# Mutating an antibody Fv against a bacterial MmcQ-like protein

Target, a bacterial MmcQ-like protein: MDFLSTQKYILNKHQAKEMFPSGPDMAVYKVCHKMFATLTAEGGVPRVSLKCDPDLALQLREQYPAVRPGFQMNKKHWNTIILDGSVPSAQIQRMIDHSYQLIVDNLPTADRDRLLAAKP

Starting Fv, numbered sequentially along each chain: VH: EVQLVESGGGLVQPGGSLRLSCSASGFTFIIYSMHWVRQVPGKGLVWISFTSATGSASAYADSVRGRFIISRDNAKNTLYLEMNNLRGEDTAVYYCARLQNNEFDWGQGTLVTVSS VL: DIQLTQSPDSLAVSLGERATINCKSSQSLRDEIKNEEALNWYQQRPGQPPRLLIHWASTRASGVPDRFSGSGFGTDFTLTITSLQAEDVAIYYCQQSLSITITFGQGTKLEIK

The predicted pose of the binder on its target:
């Protein structure tokens, strides 16, 4: 899954918004003001960082060499995926879905209600 | 090795338009934000505009917002700056720049002169 | 936009001596996501493009001599050059990368006294 395809998949999540609160070299993706993904480039290779259940994060790091502890983020709750082609697209999509759902599940009730009411 | 080559500078009258191009090579263009920075000879550096890696977001300095349009063609590895309603204060050397790891890589610059 | 104000606008320092350049930001440059101060220092020698000296307020860029150092947090930052050398004659700029709209300080011209 390349940089453009990853960005498009993230932005297709309901009410996802692209922002740059950490300068122009890190795209940050939020739902209801909570970060669920970032996109960067490091060493000429694109990287996506995603929130993850801590136990699952460790399992994914063991299974995929390209899945690393979150870069410049909480390493317990965040993974960074090096988008070098070694992690299957379906797996990256599941990790994006997981991150988004973790954030939505932990939203304040008012925010979650507004998010669900806005669903088509 | 990173190479950035600006072109399209020249002499233009106030109120005129000009389109700058920047040809990029030696790196994977489509994963980096690209920027324009200008410098009046003998004066300081002034950031002008950026476009995100995919072109999905752009931002402008207040002094050019509404007059300048940044764009990129990722298939051609080319960055553009469309400059409209040019003013005397827009006279400067315009640099194309890639931001990588909080560092700019600079081109050689192209001179834009806005004069009657 | 975040305004950066450097002081002094120019200074002259004897070879081997210490030069100090200050940069003040109109708002905090603390990047809460990266946990870094989003301030950089550039050097521009006559007729050359700018060269990064310091990033994240205090980290020297690759190939930059130990005599260059940066410090500060929040709104107040300092570039220090110890043991000044002839090749250090340049204009020095601070630059913030916290905002999507990047800004530079107005520059400080450093000369040999």
């Amino acid at each position: 899954m390349d940089f453009l395809s990853t960005q498009k998949y993230i932005l297709n999540k309901h009410q996802a918004k692209e922002m740059f609160p950490s300068g122009p070299d890190m795209a940050v993706y939020k739902v209801c003001h909570k970060m669920f993904a970032t996109l960067t480039a490091e060493g000429g290779v694109p990287r996506v960082s995603l929130k993850c259940d801590p136990d699952l994060a460790l399992q994914l790091r063991e299974q995929y060499p390209a899945v690393r502890p979150g870069f410049q983020m909480n390493k317990k709750h965040w993974n960074t995926i090096i988008l070098d082609g070694s992690v299957p697209s379906a797996q990256i999509q599941r990790m994006i879905d997981h991150s988004y759902q973790l954030i939505v599940d932990n939203l304040p009730t008012a925010d979650r209600d507004r998010l669900l009411a806005a669903k088509p | 090795e990173v190479q950035l080559v600006e072109s399209g500078g020249g002499l233009v009258q106030p109120g005129g338009s000009l389109r700058l191009s920047c040809s990029a090579s030696g790196f994977t263009f489509i994963i980096y934000s690209m920027h324009w920075v200008r410098q009046v000879p003998g004066k300081g550096l002034v950031w002008i505009s950026f476009t995100s890696a995919t072109g999905s977001a752009s931002a402008y300095a207040d002094s050019v917002r509404g007059r300048f349009i940044i764009s990129r063609d990722n298939a051609k590895n080319t960055l553009y700056l469309e400059m409209n309603n040019l003013r005397g204060e827009d006279t400067a050397v315009y640099y194309c720049a890639r931001l990588q790891n909080n560092e700019f890589d600079w081109g050689q610059g192209t001179l834009v002169t806005v004069s009657s | 936009d975040i305004q950066l104000t450097q002081s002094p606008d120019s200074l002259a320092v004897s070879l081997g001596e210490r030069a100090t350049i200050n940069c003040k930001s109109s708002q905090s440059l603390r990047d809460e996501i990266k946990n870094e101060e989003a301030l950089n220092w550039y050097q521009q020698r006559p007729g050359q493009p700018p060269r990064l000296l310091i990033h994240w307020a205090s980290t020297r860029a690759s190939g930059v001599p130990d005599r260059f150092s940066g410090s500060g947090f929040g709104t107040d930052f300092t570039l220090t050059i110890t043991s000044l050398q002839a090749e250090d004659v340049a204009i020095y700029y601070c630059q913030q990368s916290l905002s999507i709209t990047i800004t530079f300080g107005q520059g400080t011209k450093l000369e040999i006294k």

All structures and outcomes here were predicted by a model, and none was checked by experiment.

## Step 1: VH S33L + VH N101H + VL I33M

Predicted affinity fell sharply with these mutations. In the starting design, our first baseline, VH S33 had grazed target P24, VH N101 had grazed target E42, and VL I33 had rested on target P21 and S22. The mutant could not be placed reliably on the target, so no new contacts were available to explain the loss.

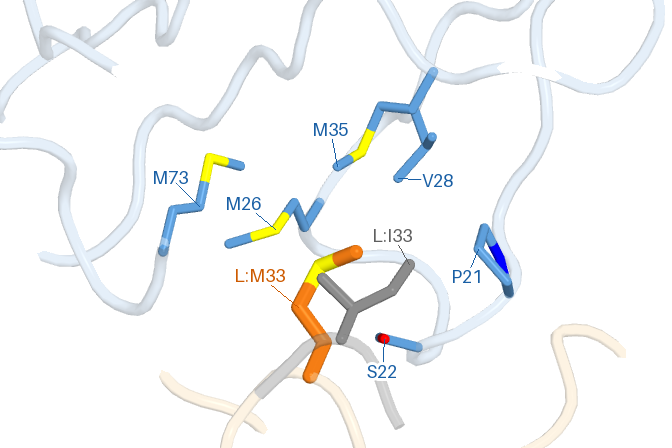
VL I33M, with the old side chain in gray, the new one in orange, and target residues including P21, S22 and M35 in blue. Each close-up shows one of several predicted models, with close polar atoms joined by dashes; the discussion ignores those that don't recur across predictions.

## Step 2: VH L99N + VL D31S

This pair scored far below the baseline. VH L99 had packed against target P24 and D25, whereas asparagine offered only a hydrogen bond to D25. VL S31 still bonded to target S22 but lacked the aspartate's packing. Lost packing at either site may have been responsible.

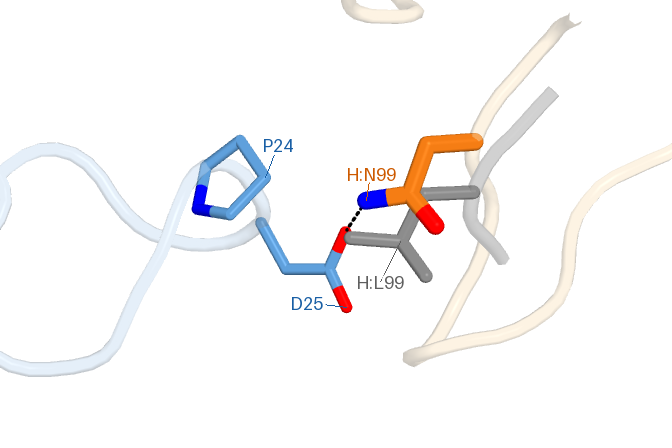
VH L99N beside target P24 and D25.

## Step 3: VH L99M + VL S97T

The modelled interface improved, and this design became the baseline. Methionine covered target P24 and D25 as leucine had, while VL T97, like the serine, only skimmed that loop. VH S33 and VL I100 gained packing on target P24, suggesting a snugger fit around the proline, though neither mutation could be credited alone.

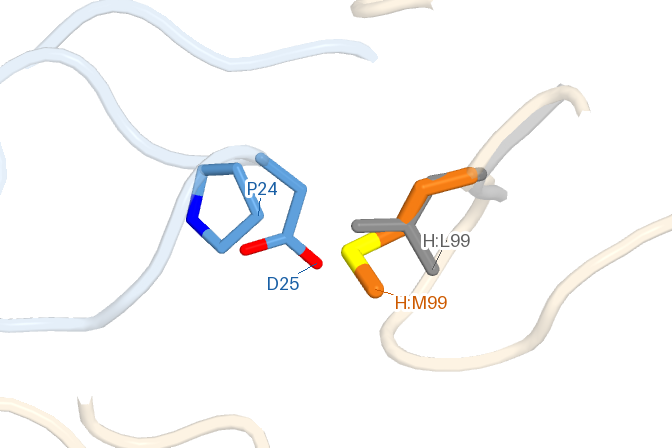
VH L99M beside target P24 and D25.

## Step 4: VH Q100E + VL K34L

Together these were computed to be strongly unfavorable. VH E100 gained a hydrogen bond to the backbone of target G43. VL L34 still lay against target M26 and Q72, but the lysine's salt bridge to D25 and its bond to the S22 backbone were gone. Removing a positive charge beside the aspartate was a plausible cost.

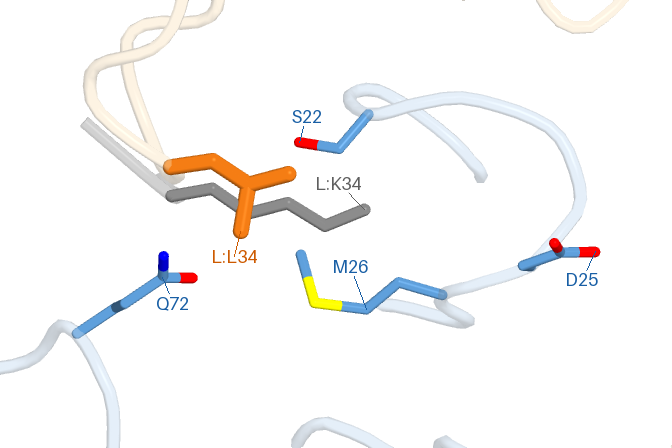
VL K34L among target S22, D25, M26 and Q72.

## Step 5: VH Q100E + VH N102G + VH E103K

Predicted affinity rose, and all three mutations were carried forward. Where glutamine had made only glancing contact, VH E100 packed against target E42 and bonded to the G43 backbone. VH G102 preserved a main-chain bond to target D25, and VH 103 had no persistent contact before or after. Nearby, VH T28 and Y32 gained bonds to the backbone of target G44 and G43, respectively. A closer hold on that turn may explain the group's gain.

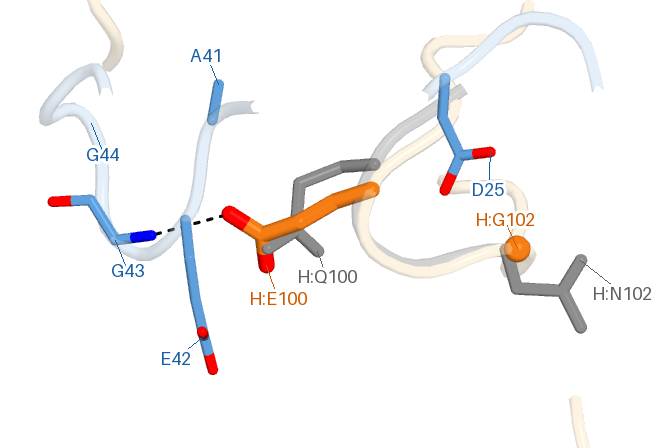
VH Q100E and N102G with target D25 and A41 through G44.

## Step 6: VH M99R + VH E100H

Against the new baseline, the modelled interface deteriorated severely. VH R99 retained the packing on target P24 and D25 and even formed a salt bridge with D25. VH H100, however, gave up the glutamate's hold on target E42 and G43, and neighboring VH contacts with A41, G44 and V45 were lost. The added charge pairing apparently could not compensate.

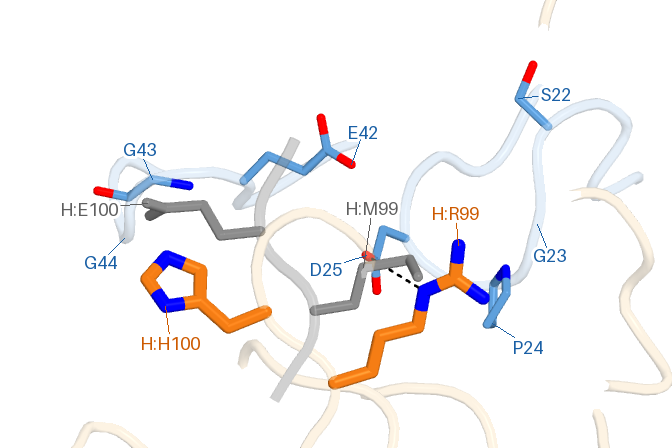
VH M99R and E100H with target S22 through D25 and E42 through G44.

## Step 7: VH Y32W + VL D31E

These mutations were predicted to diminish binding greatly. Tryptophan still lay on target A41 and G44 but lacked the tyrosine's bonds to the G43 and G44 backbone, and VH T28, I31 and E100 also shed contacts. VL E31 engaged target S22 as aspartate had. Both side chains grew, so fit may have mattered more than the missing bonds.

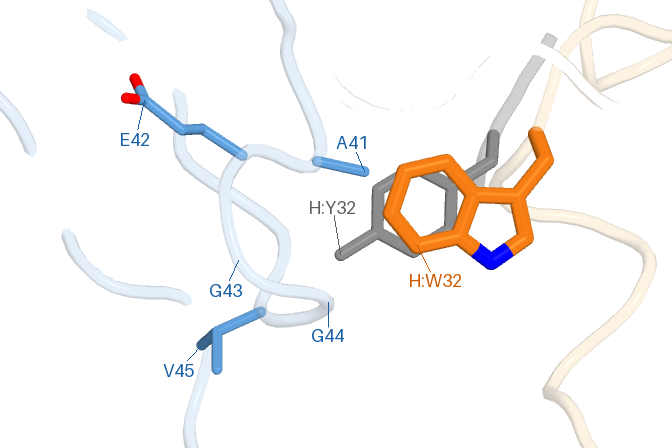
VH Y32W alongside target A41 through V45.

## Step 8: VH S33G + VH F50M + VL K34R

Predicted affinity hardly moved, and the baseline stayed. VL R34 reproduced the lysine's contacts, including the salt bridge to target D25, consistent with either cation serving there. VH G33 lost a marginal contact, and VH M50 only brushed target P24, where phenylalanine had packed.

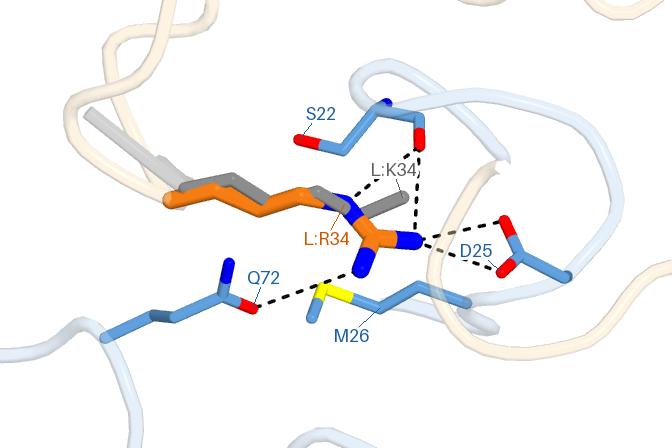
VL K34R among target S22, D25, M26 and Q72.

## Step 9: VH Y32F + VL E36R

This pair scored about level with the baseline and was not kept. VH F32 packed on target A41 and G44 without the tyrosine's hydrogen bonds, while VL 36 remained at the fringe of target Q72. The lost contacts matched those of step 7, so that earlier drop more likely involved the tryptophan's bulk or VL D31E.

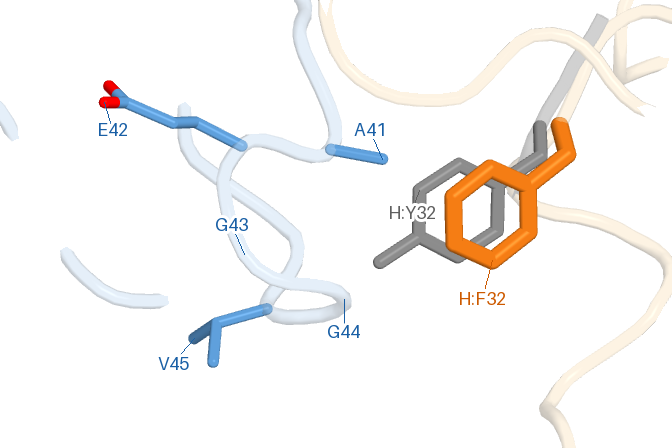
VH Y32F alongside target A41 through V45.

## Step 10: VH E100W + VL D31N + VL S99F

A steep fall in predicted affinity followed. VH W100 lost the glutamate's packing on target E42 and bond to G43, and VH T28 and Y32 lost their bonds to the same turn. VL N31 no longer bonded to or packed against target S22. VL F99, like serine, made only faint contact. Loosening at two separate target loops could account for the result.

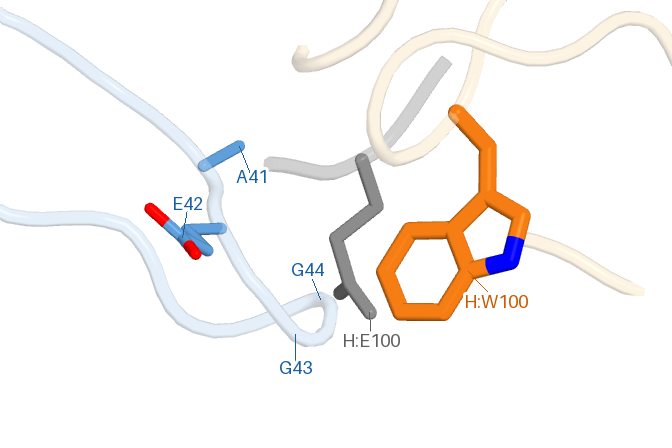
VH E100W near target A41 through G44.

## Step 11: VH S33R + VH T54Q + VH N101H

The combination was computed to be highly unfavorable. VH R33 reached well beyond the serine, packing on target F20, P24 and D25 and bonding to the loop's backbone. But VH Q54 kept only target L4, abandoning F3 and Q7, and VH S56 and A57 let go of target E18 and F20. VH H101 exchanged a bond to target E42 for packing on F71. The losses around the target helix perhaps outweighed the gains.

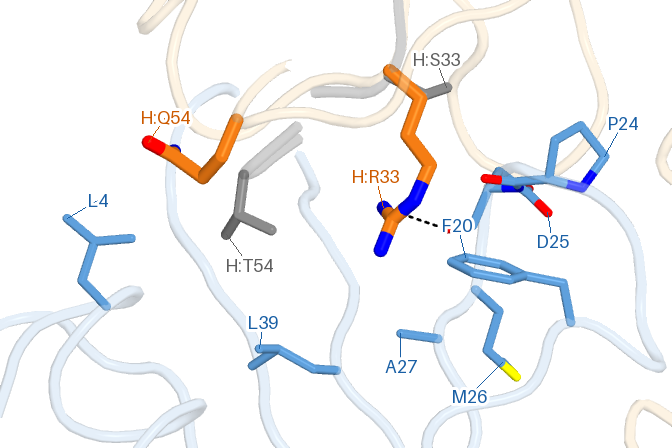
VH S33R and T54Q with target residues including L4, F20, P24 and D25.

## Step 12: VH I31F + VH G102R

The modelled interface neither improved nor deteriorated appreciably, so the baseline stood. VH F31 covered the isoleucine's patch apart from target V45. VH R102 traded the main-chain bond to target D25 for bonds to S22. VH S33 picked up target D25 while VH T28 and Y32 lost contacts, and these shifts may have cancelled.

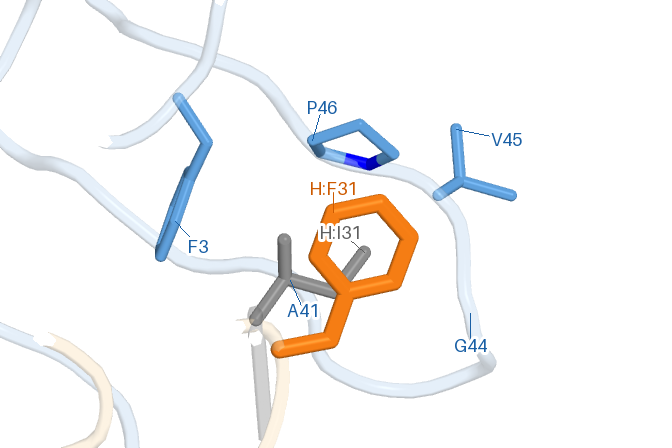
VH I31F with target F3, A41, G44, V45 and P46.

## Step 13: VH G102S + VL E36K + VL I102V

These were computed to be roughly neutral and were left behind. VH S102 added a side-chain bond to target D25, VL K36 lost the glutamate's slight contact with target Q72, and VL V102 still sat against target P24. Bonds from VH T28 and Y32 to target G44 and G43 disappeared, possibly offsetting the addition.

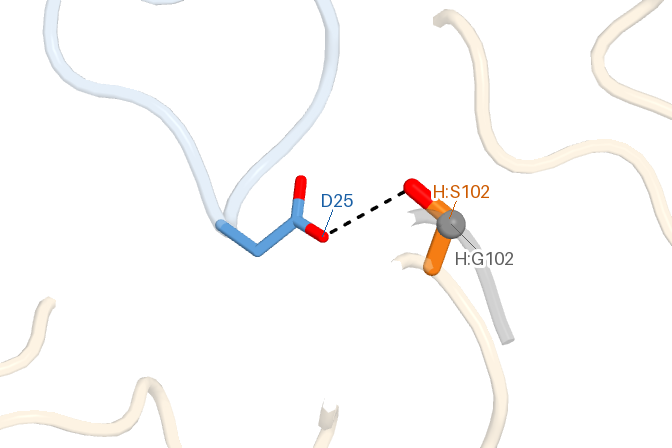
VH G102S next to target D25.

## Step 14: VH N101S + VL I33L + VL K34L

This design scored below the baseline. VH S101 kept the main-chain bond to target D25 but released E42. VL L33 shifted from target P21 and S22 toward M26, retaining M35. VL L34 again removed the salt bridge to target D25, supporting a role for the charge without isolating it.

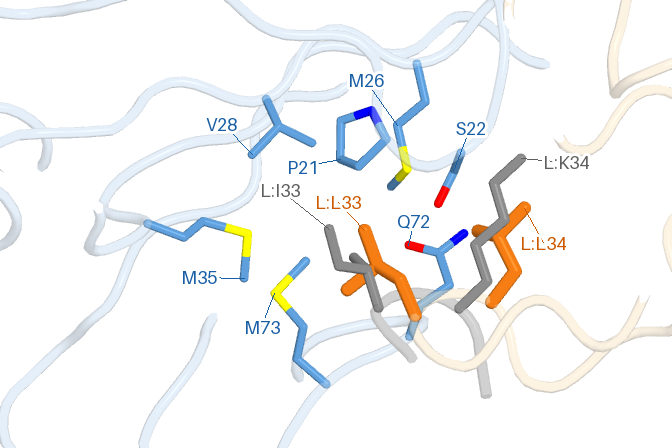
VL I33L and K34L with target residues including P21, S22, M26, M35 and Q72.

## Step 15: VH G102S + VL E37N + VL I102V

Predicted binding was essentially unchanged, and the baseline was retained. As in step 13, VH S102 added a bond to target D25, VL V102 preserved packing on target P24, and the hold on target G43 and G44 slackened. Neither residue at VL 37 engaged the target consistently.

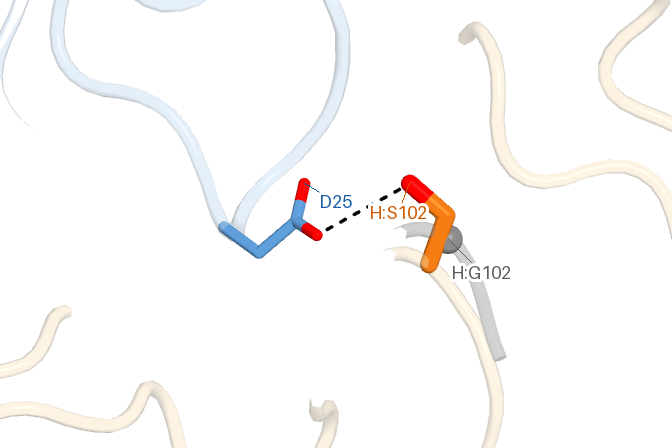
VH G102S and target D25 in close-up.

## Step 16: VH M99L + VL S99Q

The pair was predicted to diminish binding. The restored leucine packed on target P24 and D25 as methionine had, and VL Q99 stayed as peripheral as serine, so the direct contacts explained little. Elsewhere, VH N101 lost target E42 and VH Y32 its bond to target G43. With step 3, this hinted at a preference for methionine, though a VL mutation accompanied it both times.

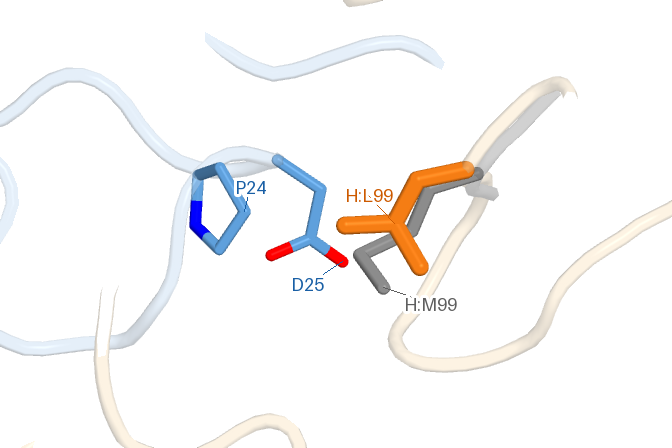
VH M99L beside target P24 and D25.

## Step 17: VH I30Y + VL I33Y + VL L98Y

With these tyrosines, the modelled interface deteriorated. VH Y30 newly reached target L4, VL Y33 extended the isoleucine's patch to target M26 and V28, and VL Y98 kept the main-chain bond to target G23. Meanwhile VH T28, I31 and Y32 lost contacts along target G43 to V45. Similar losses had been tolerated before, so the cause remained unclear.

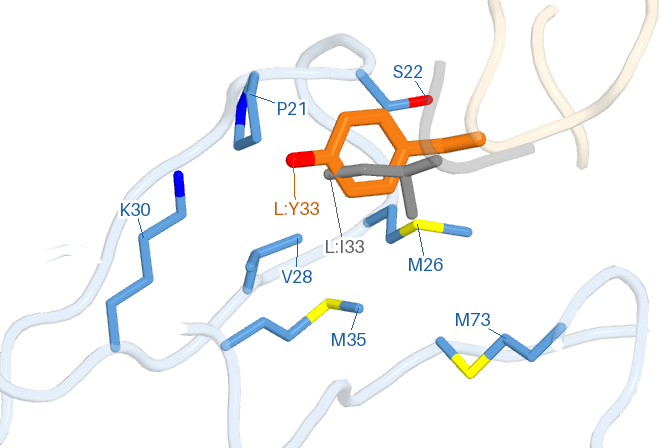
VL I33Y with target residues including P21, S22, M26, V28 and M35.

## The design with VH L99M + VH Q100E + VH N102G + VH E103K + VL S97T

The best design was the baseline from step 5, which included the mutations of step 3. It scored above the starting Fv, with a confidently predicted interface.

Final sequence: VH: EVQLVESGGGLVQPGGSLRLSCSASGFTFIIYSMHWVRQVPGKGLVWISFTSATGSASAYADSVRGRFIISRDNAKNTLYLEMNNLRGEDTAVYYCARMENGKFDWGQGTLVTVSS VL: DIQLTQSPDSLAVSLGERATINCKSSQSLRDEIKNEEALNWYQQRPGQPPRLLIHWASTRASGVPDRFSGSGFGTDFTLTITSLQAEDVAIYYCQQTLSITITFGQGTKLEIK

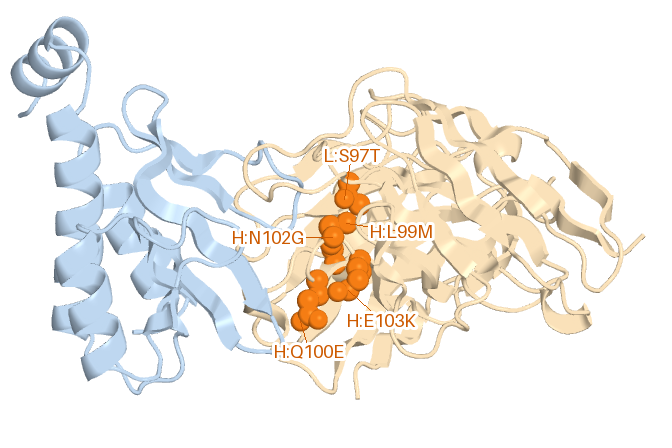
The final complex, with the target in pale blue, the Fv in pale orange and the mutated side chains as orange spheres.

## What the predictions favored

Because mutations always came in groups, the preferences at single positions were inferences. Around target F20 to M26, the predictions favored a largely nonpolar enclosure for P24, built from VH H35, F50 and M99 and VL I102, with VH S52 and A57 and VL I100 against target F20. Methionine looked best at VH 99, where asparagine and arginine both accompanied large losses. The loop's polar groups were best served by a cation at VL 34 and the main chain of VH 101 and 102 facing target D25, and by aspartate at VL 31 facing target S22.

Along target A41 to P46, the preference was for a hydrophobic residue at VH 31, tyrosine or phenylalanine at VH 32, glutamate at VH 100 and asparagine at VH 101. On the target helix, the compact VH T54 supplied both packing against F3 and L4 and a hydrogen bond to Q7.

The predictions disfavored designs that replaced VL D31, put leucine at VL 34, lengthened VH 54, or placed tryptophan at VH 32 or a ring at VH 100 or 101. Larger side chains often added contacts without raising predicted affinity, and the favored design held both target loops and the helix at once.